# Reading a helical minibinder's interface, one mutation at a time

The target is a zinc-ribbon domain-containing protein from Candidatus Egerieicola, and the sequence used here may be only one domain of it. Zinc ribbons are small folds usually held together by a bound zinc ion.

Target sequence: MGLDEIKDVAKDFADKAVAKTGEVVEVSKLRLELSKQQGRLRALYQKLGSSVYSMKEKDYEDPDLIDSLCQDITENLKLQKKLQGQIAALKKMAVCPVCGSRNPMDSVYCNQCGSRLKKEFEQPPETGSSSEESSSEE

The binder is an 80-residue minibinder built from helices.

Starting binder sequence: SIKEEIIRVLEELKEAVKNGDKEKEKKLAKELKEIIEDEDDPEQKEFLKHQAEDIAELIAADDPENAIELIEDLIEYLRA

Predicted starting complex, target first:
Amino acid sequence: MGLDEIKDVAKDFADKAVAKTGEVVEVSKLRLELSKQQGRLRALYQKLGSSVYSMKEKDYEDPDLIDSLCQDITENLKLQKKLQGQIAALKKMAVCPVCGSRNPMDSVYCNQCGSRLKKEFEQPPETGSSSEESSSEE
Amino acid sequence: SIKEEIIRVLEELKEAVKNGDKEKEKKLAKELKEIIEDEDDPEQKEFLKHQAEDIAELIAADDPENAIELIEDLIEYLRA
Repeated sequence: MGLDEIKDVAKDFADKAVAKTGEVVEVSKLRLELSKQQGRLRALYQKLGSSVYSMKEKDYEDPDLIDSLCQDITENLKLQKKLQGQIAALKKMAVCPVCGSRNPMDSVYCNQCGSRLKKEFEQPPETGSSSEESSSEE
Repeated sequence: SIKEEIIRVLEELKEAVKNGDKEKEKKLAKELKEIIEDEDDPEQKEFLKHQAEDIAELIAADDPENAIELIEDLIEYLRA
């Protein structure tokens, strides 16, 4: 009940909250960037379509413009895949309750401090009955 | 508690986004921001405001998949 004990508890809570908030903030930034790139992709498809229509309407060709737009579309699709992979990697991280370090979600022990991260009775071996094991437990 | 009230509004917002209910999405996004102003911890308040702004931006961009994922991420954080 002393002020020093209250300060110690608040510091421990703040350290854990900072580690969790950092992960959530980073994922949210990646989701916003992903959404932005999806909007850019729609604009690129619209530009490609309008450019082709204009070429047919005005009876001219501009293959360099088509190639440039297709290259931009390809680069955008690659960037979206990269962003999705980064989000997936971050979401597979578990925060150690002892030291606050981030570990892969399937880790049994913290890589930093060695604390146990998984409860033994979290899920009995029922993977053969009704669990969705193809994506989580293999 | 304020944490439980935020979670309630986030669950309702998630359902509104799933159903495409644009009027509910607007109302709940505004309610979320108002509830967050009652958070006493200034660092937690700033974090929650930033997340609420990001969710609102995804909703305004009509990106339900990313909006739902961000809402679920925030609920998971709050329940941890």

The site lies mostly along helical parts of the target. One end offers Lys20, Thr21, Val24 and Val25, a mix of polar and greasy side chains. Ser28, Arg31 and Leu32 follow, then Ser35 and Gln38, with the basic Lys91 close by. Two binder helices and the loop between them cover this surface. On helix 3, Phe47 packs against Thr21, Val24 and Val25, Gln51 and Asp54 hydrogen-bond to Ser28, and Asp54, Glu57 and Leu58 rest on Leu32. In the loop, Asp63 hydrogen-bonds to Ser35. On helix 4, Asn66 hydrogen-bonds to Gln38, Glu69 and Asp73 form salt bridges with Arg31 and Lys91, Leu70 packs on Ser28 and Arg31, and Tyr77 covers Lys20, Thr21 and Val24.

Every structure and every binding outcome here is computed, an estimate of interface quality that no experiment has tested. Each variant is compared with the best design so far, which at the outset is the starting design.

## 1. Leucine 58 to glutamine

Is p.Leu58Gln likely to be harmful to binding?

Prediction: Yes, likely harmful, and by a large margin. The best design so far stays as it is. Binder Leu58, on helix 3, packs on target Leu32, a contact between two greasy side chains. With glutamine, the model no longer places the binder reliably, so no new contacts can be read. A likely reason is that a polar side chain suits this apolar spot poorly.

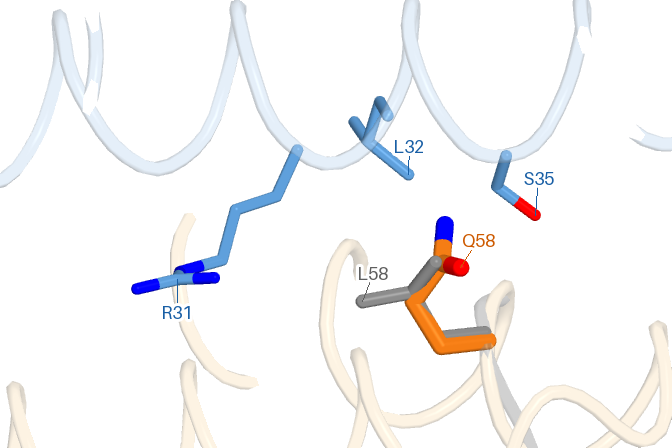
Close-up of p.Leu58Gln, old side chain gray, new one orange and target residues Arg31, Leu32 and Ser35 blue, with the variant laid onto the earlier design's pose. The close-ups each come from a single predicted structure, whose polar contacts are dashed; a bond that most other predictions lack is treated as absent in the text.

## 2. Leucine 58 to phenylalanine, alanine 80 to tyrosine

Does the pair p.Leu58Phe and p.Ala80Tyr weaken the interaction between the binder and the target?

Prediction: Yes, it weakens the interaction severely, and the variant is dropped. Leu58 again gives up its place on target Leu32, this time to a larger aromatic side chain. Ala80, in the loop at the binder's end, has no steady target contact to lose. Neither new residue has a dependable modelled position. Phenylalanine's bulk may be the problem, but the two mutations arrive together and the blame can't be divided.

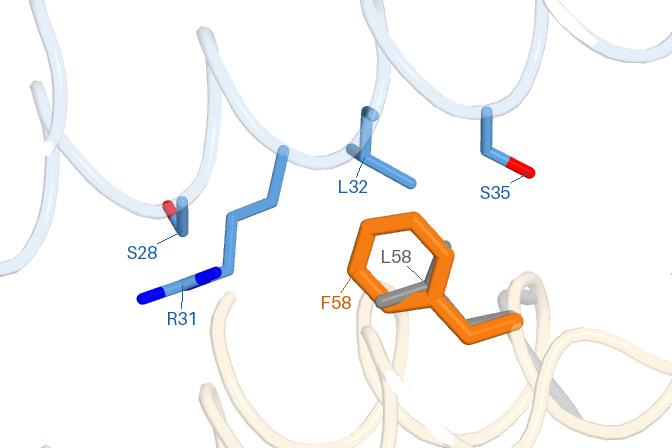
Close-up of p.Leu58Phe beside target residues Ser28, Arg31, Leu32 and Ser35, with the variant laid onto the earlier design's pose.

## 3. Glutamine 51 to valine, asparagine 66 to histidine

I'd welcome your opinion on whether p.Gln51Val together with p.Asn66His pushes the affinity of the binder up or down.

Prediction: Down, and a long way. The best design so far is kept. Before the change, Gln51 on helix 3 hydrogen-bonds to target Ser28, and Asn66 on helix 4 hydrogen-bonds to target Gln38. The variant's binding pose is too uncertain to show what replaces them. Valine's side chain cannot hydrogen-bond, which may contribute, though the pair doesn't reveal which mutation matters more.

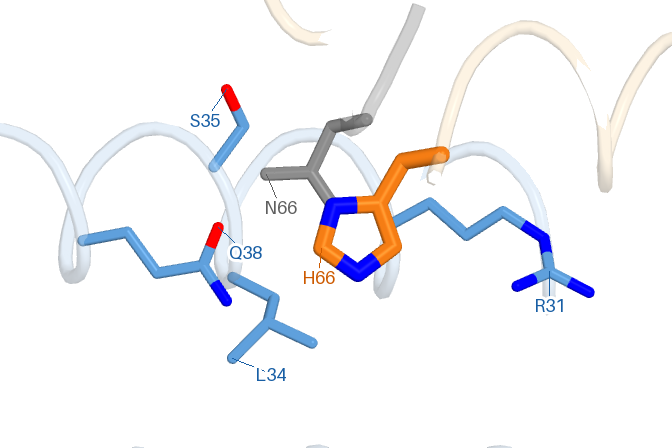
Close-up of p.Asn66His with target residues Arg31, Leu34, Ser35 and Gln38.

## 4. Aspartate 63 to glutamate

Does p.Asp63Glu sacrifice binding strength?

Prediction: Yes, strength is sacrificed, clearly though not drastically, and the mutation is not carried forward. Asp63 sits in the loop between helices 3 and 4 and hydrogen-bonds to target Ser35. Glutamate, with the same charge on a longer side chain, packs on Ser35 and Gln38 and forms a salt bridge with target Arg42. Meanwhile, the hydrogen bond from binder Gln51 to target Ser28 disappears. It seems the new salt bridge does not make up for the hydrogen bonds lost.

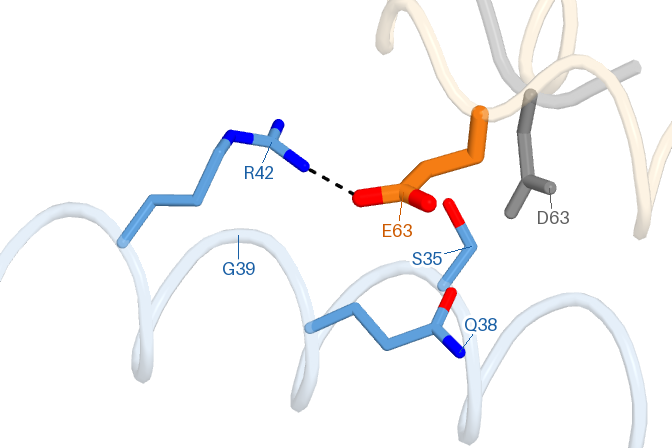
Close-up of p.Asp63Glu with target residues Ser35, Gln38, Gly39 and Arg42.

## 5. Asparagine 66 to valine

Is p.Asn66Val likely to be harmful to binding?

Prediction: Yes, likely harmful, a plain loss. The best design so far remains in place. Asn66 hydrogen-bonds to target Gln38, while the valine variant has no trustworthy pose from which to read contacts. Here the mutation stands alone, so the loss belongs to it. Swapping a polar side chain for one that cannot hydrogen-bond is a reasonable explanation.

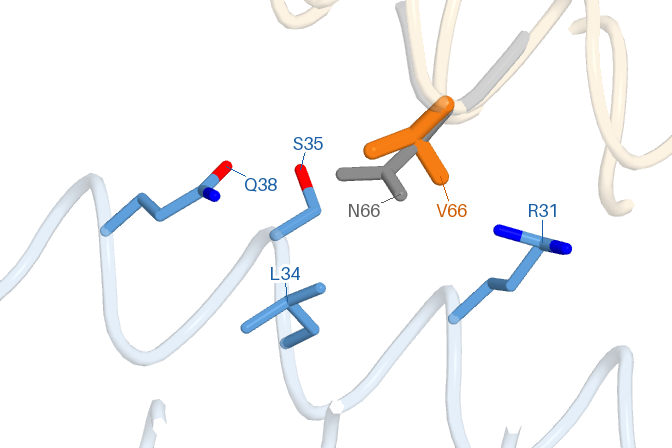
Close-up of p.Asn66Val with target residues Arg31, Leu34, Ser35 and Gln38, the variant laid onto the earlier design's pose.

## 6. Phenylalanine 47 to tryptophan, glutamine 51 to asparagine, aspartate 73 to threonine

Does the trio p.Phe47Trp, p.Gln51Asn and p.Asp73Thr weaken the interaction between the binder and the target?

Prediction: Yes, by a wide margin, and none of the three is kept. Phe47 packs on target Thr21, Val24 and Val25, Gln51 hydrogen-bonds to target Ser28, and Asp73 on helix 4 forms salt bridges with target Arg31 and Lys91. The model cannot settle where the replacements go. Threonine carries no charge to pair with those basic residues, which may be part of the cost, but nothing here separates the three effects.

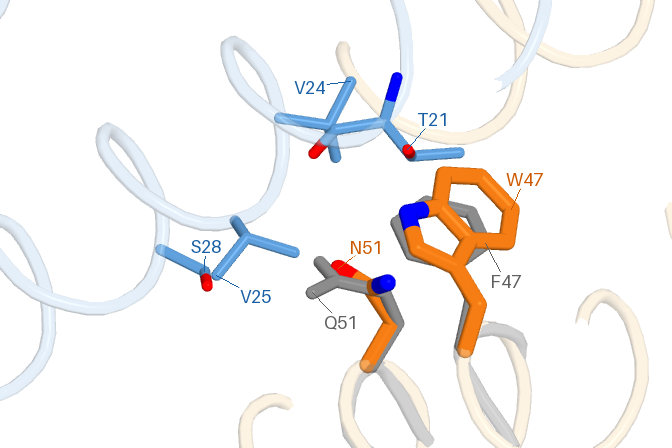
Close-up of p.Phe47Trp and p.Gln51Asn with target residues Thr21, Val24, Val25 and Ser28, the variant laid onto the earlier design's pose.

## 7. Alanine 80 to valine

I'd welcome your opinion on whether p.Ala80Val pushes the affinity of the binder up or down.

Prediction: Neither direction, it seems. The variant roughly matches the best design so far and does not replace it. Residue 80 is the binder's last, and it makes no steady contact with the target as alanine or as valine. A small change in greasy bulk away from the interface would be expected to matter little.

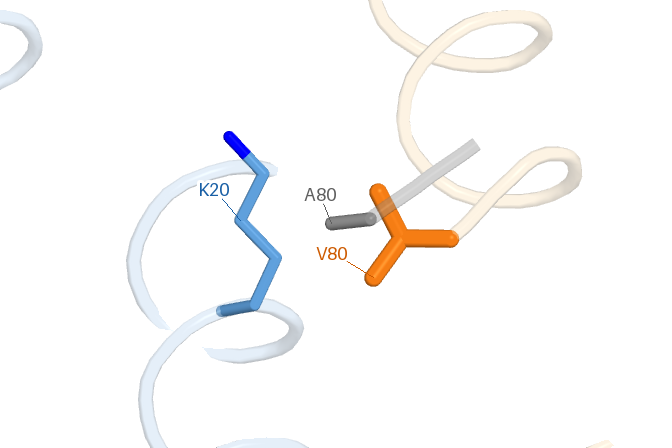
Close-up of p.Ala80Val with target residue Lys20.

## 8. Phenylalanine 47 to lysine

Does p.Phe47Lys sacrifice binding strength?

Prediction: Yes, strength is sacrificed, a plain loss, and phenylalanine stays. Phe47 packs on target Thr21, Val24 and Val25. Lysine holds no steady contact with the target, and the whole binder shifts in its modelled pose. A charged side chain is probably a poor match for the two valines.

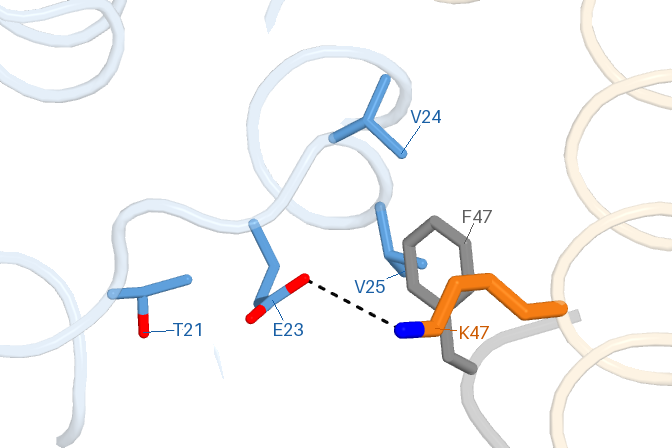
Close-up of p.Phe47Lys with target residues Thr21, Glu23, Val24 and Val25.

## 9. Aspartate 54 to alanine, glutamate 57 to glutamine

Is the combination of p.Asp54Ala and p.Glu57Gln likely to be harmful to binding?

Prediction: No, likely beneficial. This variant becomes the best design so far, and both mutations carry forward. Asp54 hydrogen-bonds to target Ser28 and packs on target Leu32, and Glu57 packs on Leu32 too. Afterwards, Ala54 and Gln57 both still pack on Leu32, but residue 54's hydrogen bond is gone. Removing negative charge beside a greasy leucine may outweigh that loss, though the two mutations are not tested apart.

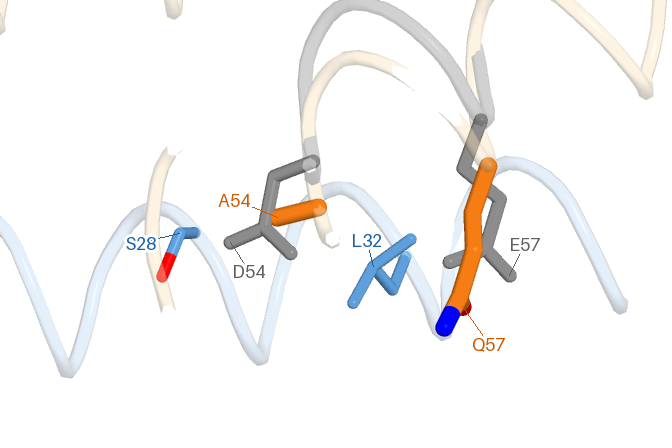
Close-up of p.Asp54Ala and p.Glu57Gln with target residues Ser28 and Leu32.

## 10. Alanine 54 to methionine

Does p.Ala54Met weaken the interaction between the binder and the target?

Prediction: No, the interaction is essentially unaffected. The best design so far keeps its alanine. Ala54 packs only on target Leu32, whereas the longer methionine reaches Ser28 and Lys29 as well. The extra contact brings no predicted gain, and the contacts don't explain why.

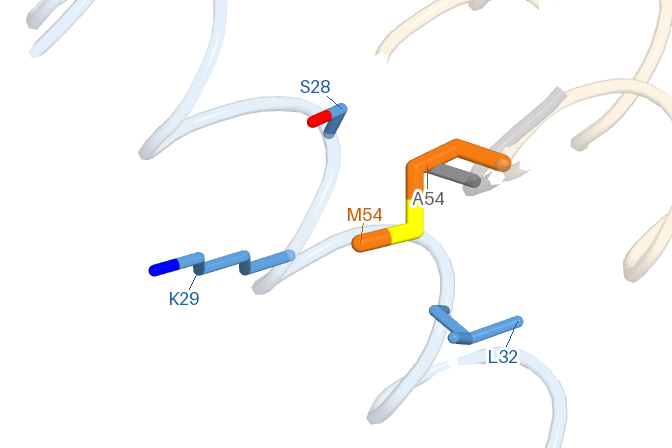
Close-up of p.Ala54Met with target residues Ser28, Lys29 and Leu32.

## 11. Histidine 50 to glutamine

I'd welcome your opinion on whether p.His50Gln pushes the affinity of the binder up or down.

Prediction: Up. The variant takes over as the best design so far. His50, on helix 3, has no steady contact with the target. Gln50 packs on target Val25 and hydrogen-bonds to target Ser28, while neighboring Gln51 gives up its packing on target Val24. The new contacts plausibly outweigh the one lost.

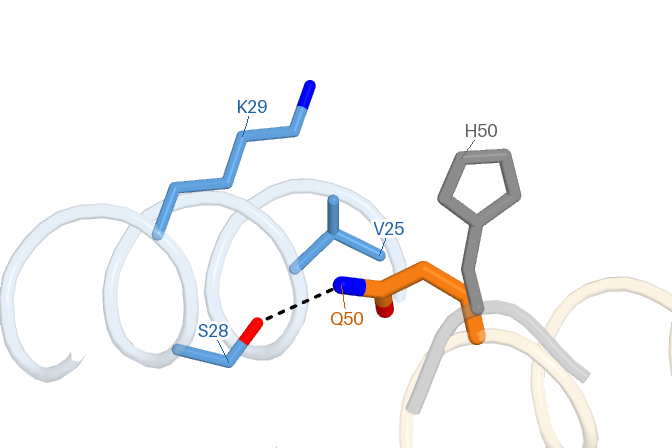
Close-up of p.His50Gln with target residues Val25, Ser28 and Lys29.

## 12. Glutamine 51 to arginine, alanine 54 to valine, leucine 58 to phenylalanine

Does the set p.Gln51Arg, p.Ala54Val and p.Leu58Phe sacrifice binding strength?

Prediction: Yes, a great deal of strength is sacrificed, so the best design so far is unchanged. Gln51 hydrogen-bonds to target Ser28, and Ala54 and Leu58 both pack on target Leu32. All three change at once, and the model offers no firm placement for the result. Added bulk along this stretch of helix 3 may crowd the interface, but no single mutation can be held responsible.

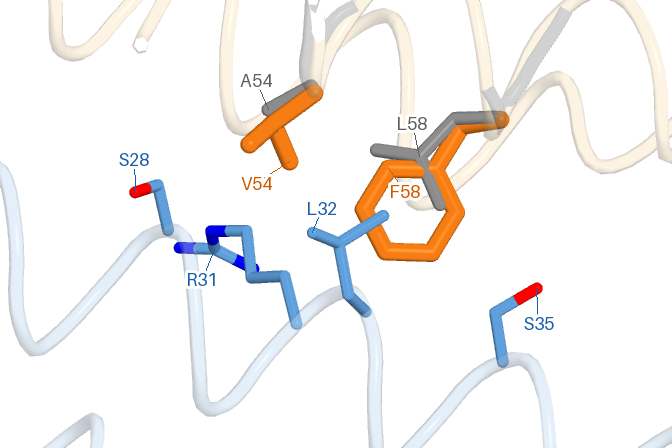
Close-up of p.Leu58Phe and p.Ala54Val with target residues Ser28, Arg31, Leu32 and Ser35, the variant laid onto the earlier design's pose.

## 13. Leucine 58 to phenylalanine, asparagine 66 to glutamine, glutamate 69 to methionine

Is the trio p.Leu58Phe, p.Asn66Gln and p.Glu69Met likely to be harmful to binding?

Prediction: Yes, likely very harmful, and the variant is set aside. Leu58 packs on target Leu32, Asn66 hydrogen-bonds to target Gln38, and Glu69 packs on and forms a salt bridge with target Arg31. The variant's pose is again unreliable. Methionine cannot replace Glu69's charge, one possible factor among three that remain entangled.

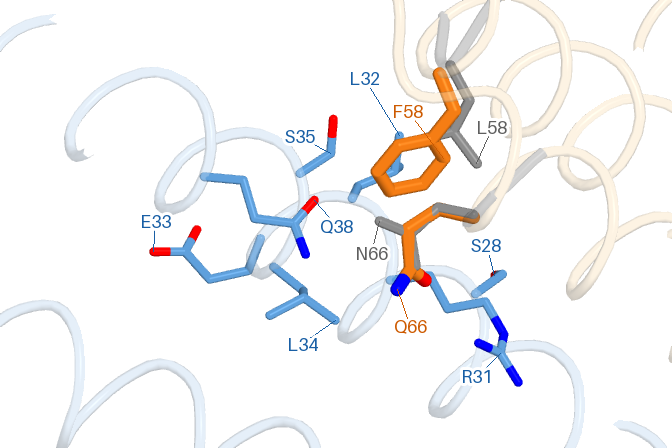
Close-up of p.Asn66Gln and p.Leu58Phe with target residues Ser28, Arg31, Leu32, Glu33, Leu34, Ser35 and Gln38, the variant laid onto the earlier design's pose.

## 14. Glutamate 69 to aspartate

Does p.Glu69Asp weaken the interaction between the binder and the target?

Prediction: No, the interaction is essentially unaffected, and glutamate stays in the best design so far. Glu69 packs on target Arg31 and forms a salt bridge with it. Asp69 does the same and adds a salt bridge with target Arg102. Keeping the negative charge fits the lack of harm, although the added salt bridge brings no clear benefit.

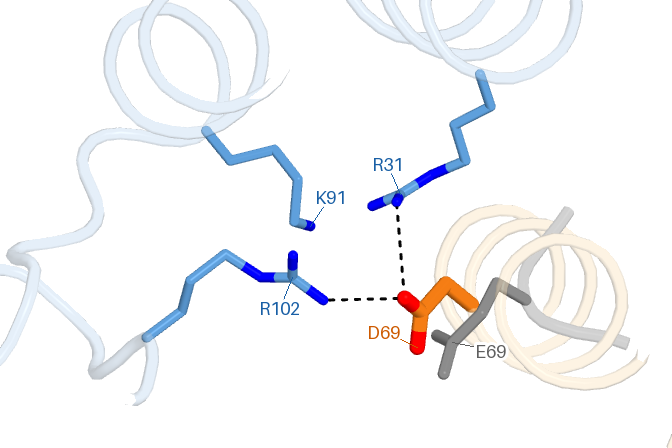
Close-up of p.Glu69Asp with target residues Arg31, Lys91 and Arg102.

## 15. Glutamate 65 to arginine, glutamate 69 to aspartate, leucine 70 to threonine

I'd welcome your opinion on whether p.Glu65Arg, p.Glu69Asp and p.Leu70Thr together push the affinity of the binder up or down.

Prediction: Up. All three mutations enter the best design so far. Residue 65 has no steady target contact before or after. Asp69 packs on target Arg31, hydrogen-bonds to it through its own backbone, and forms a salt bridge with target Arg102. Leu70 packs on target Ser28 and Arg31, but Thr70 only grazes them. Since p.Glu69Asp alone changes little in the previous variant, it is unlikely to explain the gain by itself. The contacts don't settle what does.

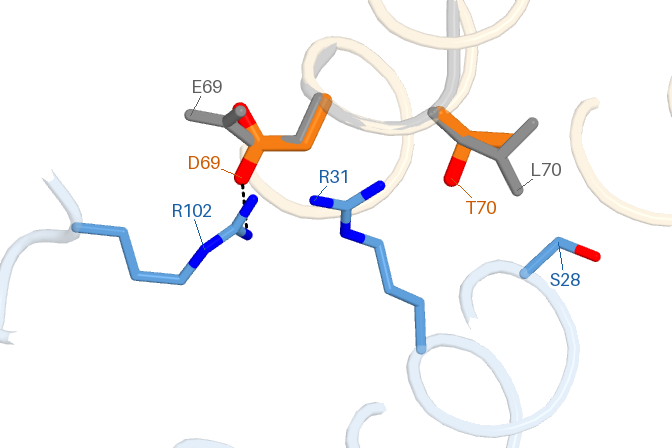
Close-up of p.Glu69Asp and p.Leu70Thr with target residues Ser28, Arg31 and Arg102, the old binder laid onto the new pose.

## 16. Aspartate 38 to lysine, tyrosine 77 to alanine

Does the pair p.Asp38Lys and p.Tyr77Ala sacrifice binding strength?

Prediction: No, strength is preserved, but without improvement, so neither mutation is adopted. Residue 38, on helix 2, has no steady target contact in either form. Tyr77, on helix 4, packs on target Lys20, Thr21 and Val24 and hydrogen-bonds to Thr21, while Ala77 keeps only the packing on Lys20. The contacts alone would suggest a loss, and they don't explain why none is predicted.

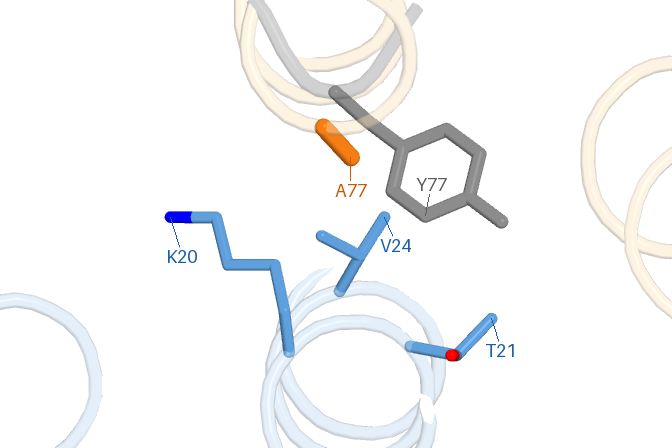
Close-up of p.Tyr77Ala with target residues Lys20, Thr21 and Val24.

## The best design overall

The best design overall is the variant from trial 15, which combines p.His50Gln, p.Asp54Ala, p.Glu57Gln, p.Glu65Arg, p.Glu69Asp and p.Leu70Thr. Its predicted binding is far better than the starting design's, and its modelled interface is confident.

Final binder sequence: SIKEEIIRVLEELKEAVKNGDKEKEKKLAKELKEIIEDEDDPEQKEFLKQQAEAIAQLIAADDPRNAIDTIEDLIEYLRA

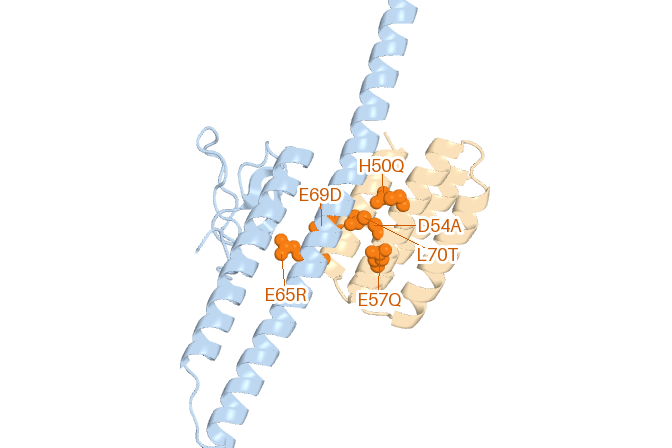
The whole final complex, target pale blue and binder pale orange, with the side chains that differ from the start shown as orange spheres.

## What this target wants from a binder

The predictions favor a greasy core on helix 3. Leucine at 58 suits target Leu32: glutamine alone is predicted to be very costly, and phenylalanine appears only in combinations that fail badly. Phenylalanine at 47 suits target Val24 and Val25, and lysine is best avoided there. Tryptophan remains unresolved, having been tried only alongside other mutations.

Around that core, they favor uncharged side chains. Glutamine at 50 reaches target Val25 and Ser28. Glutamine at 51 also hydrogen-bonds to Ser28, and every variant that replaces it does poorly, though never on its own. At 54 and 57, alanine and glutamine are together favored over two acids, and methionine at 54 does about as well as alanine.

Acids belong near the target's basic residues. At 69, either glutamate or aspartate serves beside Arg31. Aspartate at 73 faces Arg31 and Lys91 and looks worth keeping, though its replacement was tested only in company. In the loop, aspartate at 63 is favored over glutamate, so matching the charge is not enough.

Asparagine at 66 is favored over valine. Its hydrogen bond to target Gln38 gives way to packing on Arg31 in the final design, so its exact role is less certain. Tyrosine at 77 makes many contacts, yet the predictions do not show that it is essential. Position 80 tolerates valine, and the benefit of changing 65, 69 and 70 together is still unexplained.